A nanobody against a peroxiredoxin from Oleispira antarctica

The target, a thioredoxin peroxidase: MNYFASLTCALCFSLIGLPVQAGVDYDKFPQDPAIFAPDFSLPGVTETEIKLSDYKGKIVLLNFWATFCVPCRLEMPSLQALSEKYHNDDVEIIAISVDHGREKSVRKWIAKNQLDFPIALEGKDAGTIYEVSALPVTFIIGKKGQLIGRILGEREWNSEETTQLIESLLATSVD

The starting nanobody: DVQLQASGGGSVQAGGSLRLSCVASQNIEGFLSLGWYRQVPGSQRERVALIHGRSIEYAGSVEGRFTISRDNAKNSIYLQMNNLKPEDSAVYYCRAVLNQQYWGQGTQVTVSS

Computed backbone of the complex, before any changes:
Amino acid sequence: MNYFASLTCALCFSLIGLPVQAGVDYDKFPQDPAIFAPDFSLPGVTETEIKLSDYKGKIVLLNFWATFCVPCRLEMPSLQALSEKYHNDDVEIIAISVDHGREKSVRKWIAKNQLDFPIALEGKDAGTIYEVSALPVTFIIGKKGQLIGRILGEREWNSEETTQLIESLLATSVD
Amino acid sequence: DVQLQASGGGSVQAGGSLRLSCVASQNIEGFLSLGWYRQVPGSQRERVALIHGRSIEYAGSVEGRFTISRDNAKNSIYLQMNNLKPEDSAVYYCRAVLNQQYWGQGTQVTVSS
Repeated sequence: MNYFASLTCALCFSLIGLPVQAGVDYDKFPQDPAIFAPDFSLPGVTETEIKLSDYKGKIVLLNFWATFCVPCRLEMPSLQALSEKYHNDDVEIIAISVDHGREKSVRKWIAKNQLDFPIALEGKDAGTIYEVSALPVTFIIGKKGQLIGRILGEREWNSEETTQLIESLLATSVD
Repeated sequence: DVQLQASGGGSVQAGGSLRLSCVASQNIEGFLSLGWYRQVPGSQRERVALIHGRSIEYAGSVEGRFTISRDNAKNSIYLQMNNLKPEDSAVYYCRAVLNQQYWGQGTQVTVSS
């Protein structure tokens, strides 16, 4: 009496299709070693001083803009909406105006457009240090002050794609 | 304080090549950017080539002829300049950014017709 127990383990090859990631692409900075964002201290629209190092512990979206930059102005309402969405989270939006000698015009435009996230003034020299050659540009800065990436050109900052980016950054940013 | 020492300039006929070198006084791996600029007397310095994060950028006038590179083990940045033209004649400066910007002293490039 011969029992042949043939255990055929069928290998189920399922090609699991990776989900299409709809997200904001950004130019990545090296992380081994990390490159740290240059500090700055600038007068703010509502703050006496905006100093980048004061925001350690948060993901920072650092936006460079100017009042004469049409695409910069077009994205500002969505930056405001994003700031409101993440008000109680470890995310901060900071904008730096590279307008020079136009402080009153910058303040007037910000008030007219009801922007209340941190906006620094007289950032032309900071723009030079950050290699800003076109506007707008937004840098992604990690909780330890490391440069993660940069985003060239305007975005709809309150979009699902931007939300997915922010949530991904928050998920990977362990203390 | 970071010090940059540029070298490798000289005189060459049109169509020739030169390689510029810039040695930093410290490790360059953590630098935000590394680049080459040039200046003709009476003009502003213009950016020629830049390494910024993982991106490399060239001025349109030199793209395809010039190549920026780095050697982290030697704390060095290079500019390979091929197919040189008389309009490439200038003083070439290396620039590096860490917490602030730093400049080399410059090296003269002269391209004769």

The site comprises the target's loop residues K28 to P30, P33 to I35, P38, E131 and S133, helical T128 to Y130, and strand residues L147 and R150. The binder meets it with all three CDR loops and framework R47. Numbering is sequential along each chain, with no antibody scheme. All structures and binding outcomes here are computed, not measured.

The first variant is G53->S, at a CDR2 glycine that grazes target F29 and P30. Once it is adopted, the binder is predicted to bind far more loosely. No reliable pose emerges, perhaps because the loop needs glycine's small size or backbone freedom.

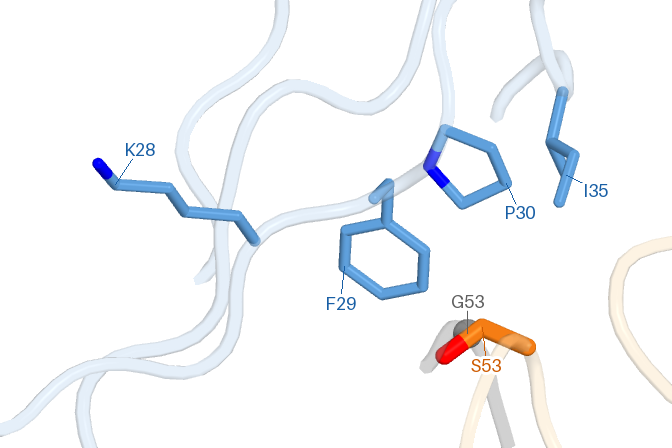
G53->S near target F29 and P30, with the old side chain gray, the new one orange and target residues blue. In every panel, a dashed line is a polar contact in that particular model; the text counts only contacts that most of the models share.

Next come G30->L in CDR1, where glycine skims target P33, A34 and I35, and S55->A in CDR2, where serine skims target D27 and R150. With both, the binder likely ranks above the running best, and they are carried forward. Binder L30 rests on target P33, A55 remains marginal, and L32 trades target F29 and I35 for L147. Covering proline with a nonpolar side chain plausibly helps, though neither substitution is tested alone.

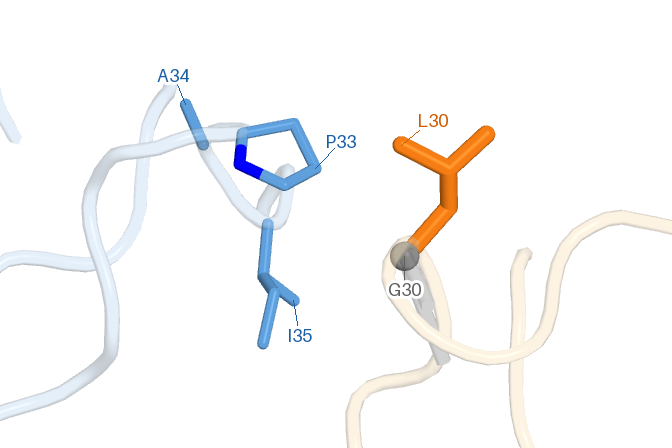
G30->L beside target P33, A34 and I35.

The binder is then altered by S33->L and E57->D. Its CDR1 serine hydrogen-bonds to target E131, while its CDR2 glutamate at this stage only brushes target R150. The modelled grip is greatly loosened, with no dependable pose. Leucine cannot make the serine's bond and aspartate has less reach, so either could contribute.

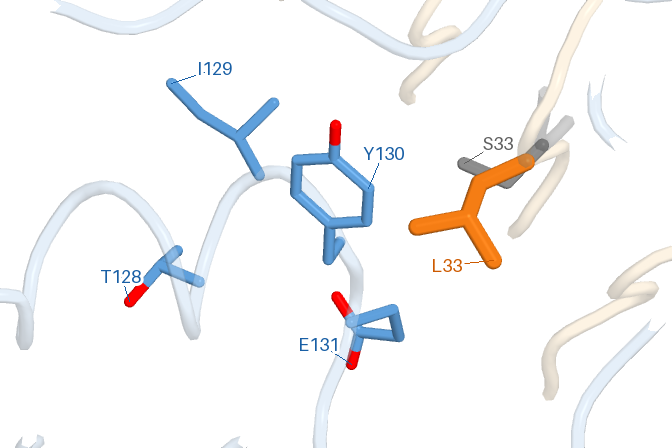
S33->L beside target T128 to E131.

Another variant pairs F31->W, at a CDR1 residue grazing target I35, with V97->I, at a CDR3 residue lying against target I129. Should the binder carry both, its predicted affinity falls sharply. W31 stays peripheral and I97 adds contact with target E131, but binder R95 loses its hydrogen bond to the target's T128 backbone, and L32 and R54 change contacts. Added bulk may be shifting the fit.

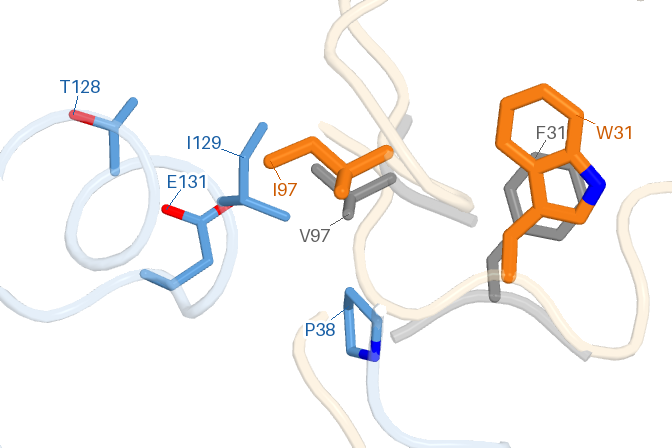
V97->I and F31->W, with target P38, T128, I129 and E131.

V97->L alone replaces the same valine on target I129. The resulting complex is likely much looser than with the running best, and its pose is uncertain. Together with the isoleucine variant, this suggests little room beyond valine.

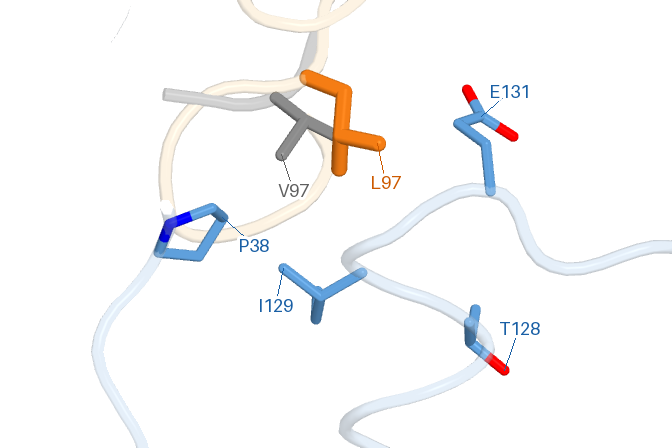
V97->L near target T128, I129 and E131.

R95->N changes a CDR3 arginine that forms a salt bridge with target E131 and a hydrogen bond to the target's T128 backbone. With it in place, the binder is expected to bind far more weakly, and no trustworthy pose is found. Short, neutral asparagine presumably cannot do both jobs.

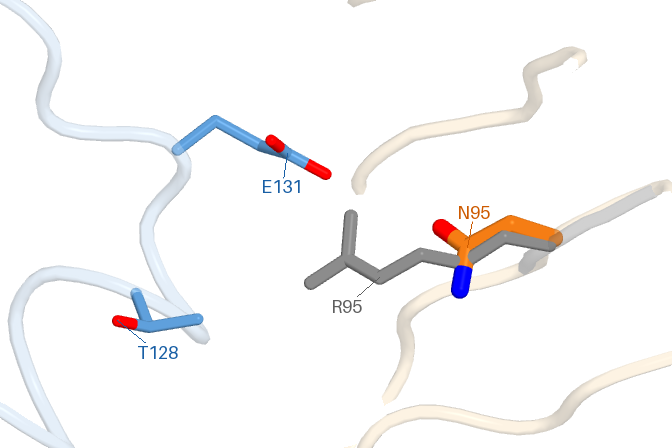
R95->N laid onto the earlier design's pose, with target T128 and E131.

S33->K returns to the serine bonded to target E131. With lysine, the binder likely ranks far below the running best and has no settled pose. The charge complements glutamate, but the long side chain probably does not fit.

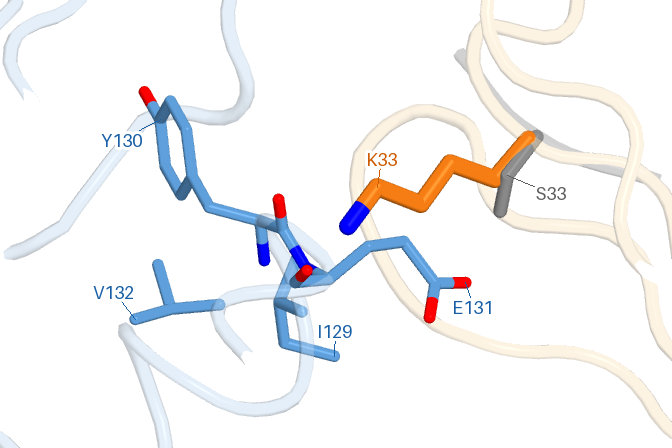
S33->K laid onto the earlier design's pose, with target I129 to V132.

The binder is next altered by L50->R, at a CDR2 leucine lying against target E131. Its predicted grip is loosened. Yet arginine keeps that contact and adds a salt bridge and a backbone hydrogen bond to E131. The contacts do not explain the loss; one possibility is the cost of burying more charge where binder R47 and R95 already serve the glutamate.

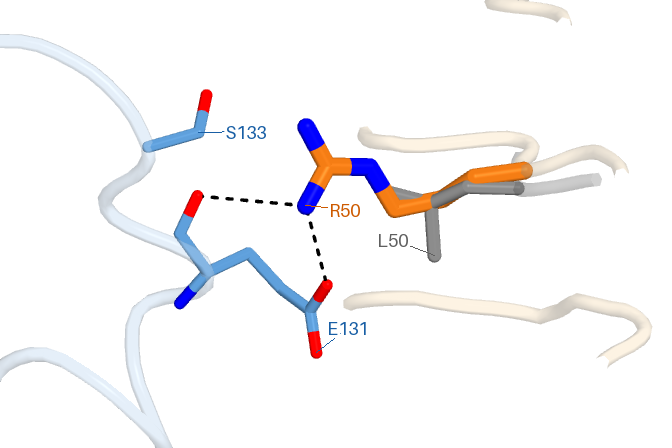
L50->R with target E131 and S133.

H52->L replaces a CDR2 histidine that touches target F29, E131, F139 and R150 and hydrogen-bonds to R150 and the Y130 backbone. Should the binder carry it, its computed affinity rises, and this variant becomes the running best. Leucine gives up both bonds and F139 but keeps the other contacts, while binder L32 regains target F29. Nonpolar packing seems worth more here than hydrogen bonds, which may scarcely repay the removal of water.

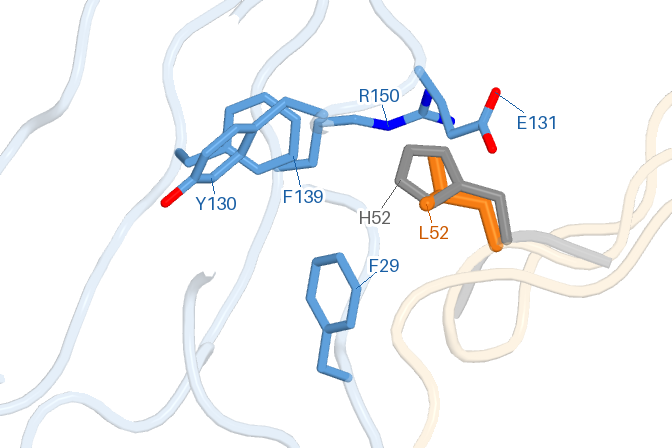
H52->L among target F29, Y130, E131, F139 and R150.

F31->Y and L52->E change the residue skimming target I35 and the leucine against target F29, E131 and R150. The complex is likely much looser, with no convincing pose. An acid beside target E131 is the natural suspect, although the tyrosine's part cannot be separated.

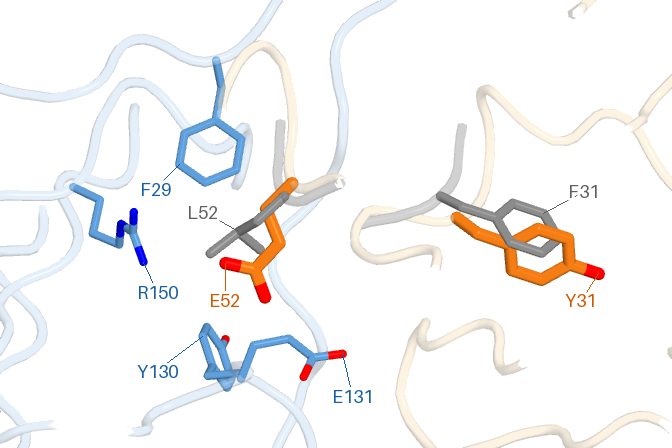
L52->E and F31->Y laid onto the earlier design's pose, with target F29, Y130, E131 and R150.

Q101->E alters a CDR3 glutamine resting on target I129. This variant is predicted to bind much as before and is not kept. Glutamate makes the same contact, which apparently depends on shape more than charge.

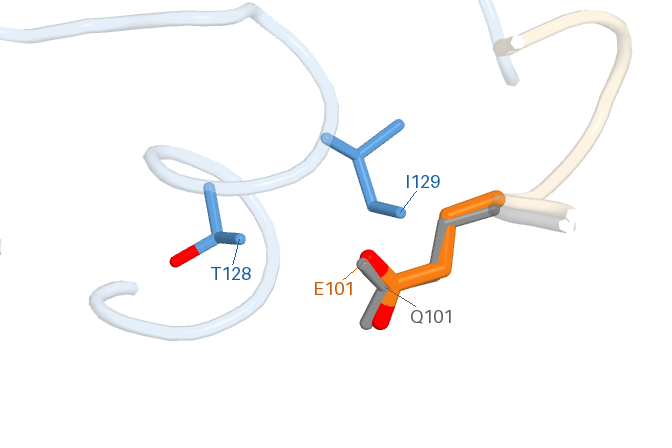
Q101->E with target T128 and I129.

L30->R and L32->F replace the CDR1 leucines, the first on target P33 and the second on target F29, P38 and L147. With these, the binder likely ranks alongside the running best, which stays. R30 keeps P33 and bonds to the target's A34 backbone, while F32 also reaches target Y130 and F139. Binder Y37 and R54 gain hydrogen bonds to target E131 and the K28 backbone, respectively. Why these additions bring no net gain is unclear.

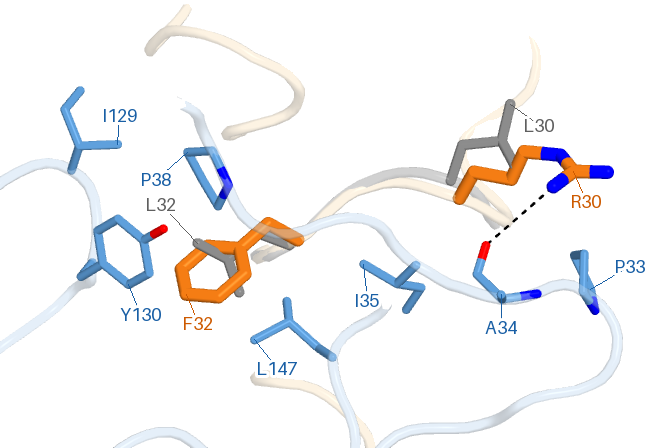
L32->F and L30->R, with target P33, A34, P38, Y130 and L147.

The binder is altered by S33->N, again at the serine bonded to target E131. Its modelled grip is greatly weakened. Asparagine only grazes target I129 and E131, and a new bond from binder Y37 to E131 does not compensate. All three replacements are larger than serine, suggesting a tight space suited to a small hydroxyl.

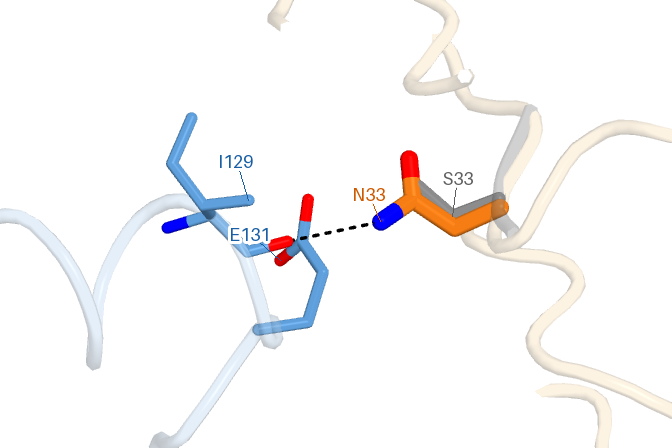
S33->N with target I129 and E131.

L30->R is now combined with L32->R, replacing the leucines on target P33 and on the F29, P38 and L147 patch. Should the binder carry both, its expected affinity drops steeply, and no credible pose remains. Since R30 is tolerated alongside F32, the likely cause is R32 placing charge on a hydrophobic surface.

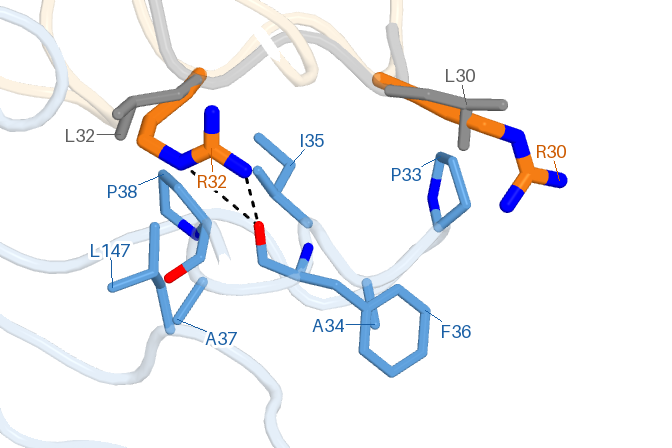
L32->R and L30->R, with target P33 to P38 and L147.

E29->L, at a CDR1 glutamate on target P33, is joined by Q101->E, at the glutamine on target I129. The complex is likely about as tight as with the running best, which is retained. Both contacts persist. Because Q101->E alone changes little, binder position 29 also appears tolerant.

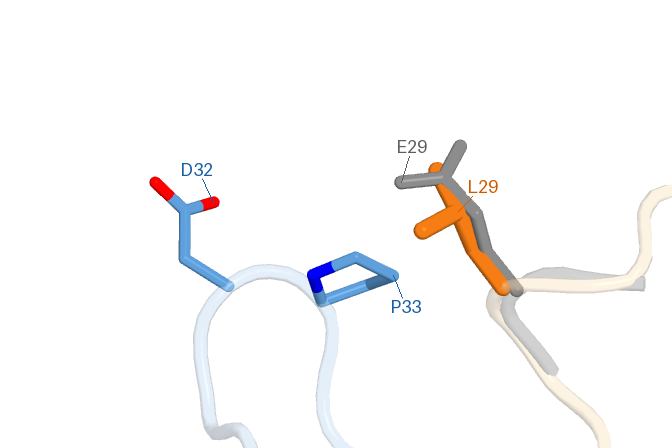
E29->L with target D32 and P33.

L52->Y and R95->M replace the leucine against target F29, E131 and R150 and the arginine bonded to target E131 and T128. With both adopted, the binder is predicted to bind far more loosely. Tyrosine keeps leucine's contacts and bonds to the target's Y130 backbone, but methionine hardly reaches E131, and binder E57 loses its salt bridge to target R150. Given R95->N, losing arginine probably matters, though tyrosine may contribute.

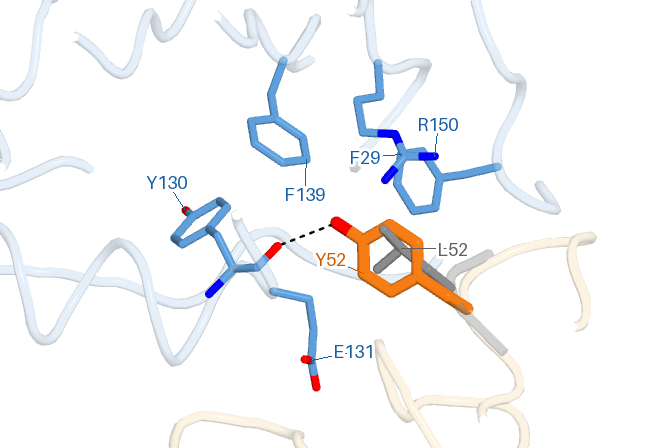
L52->Y among target F29, Y130, E131, F139 and R150.

The best design overall carries G30->L, S55->A and H52->L. It has a confidently modelled interface and is predicted to bind far better than the start.

Its sequence: DVQLQASGGGSVQAGGSLRLSCVASQNIELFLSLGWYRQVPGSQRERVALILGRAIEYAGSVEGRFTISRDNAKNSIYLQMNNLKPEDSAVYYCRAVLNQQYWGQGTQVTVSS

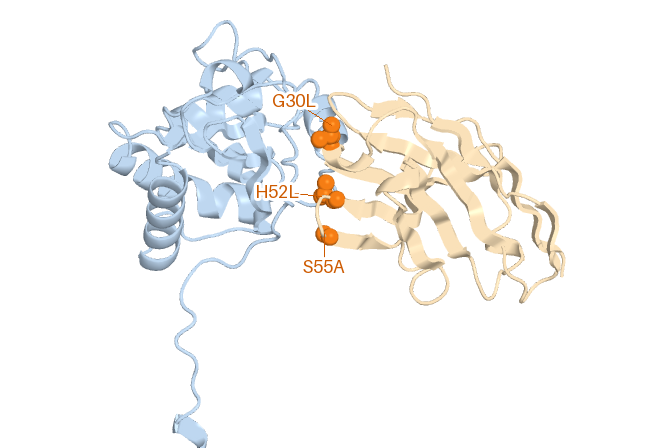
The final complex, with the target pale blue, the binder pale orange and side chains differing from the start as orange spheres.

The predictions favor a binder that surrounds target E131 with a small hydroxyl at position 33, arginine at 95 and leucine at 50. Binder R47 and E57 supply salt bridges to target E131 and R150, though neither is tested alone. Nonpolar side chains suit the neighboring surface: leucine at 52 against target F29, leucine or phenylalanine at 32 against P38 and L147, and valine at 97 against I129. Leucine at 30 covers target P33, but arginine appears acceptable there, and binder positions 29 and 101 also allow some change. The predictions disfavor extra bulk at binder positions 33, 53 and 97, loss of R95, arginine at 32 or 50, and probably an acid at 52. Against this target, they reward close fit more consistently than additional polar bonds.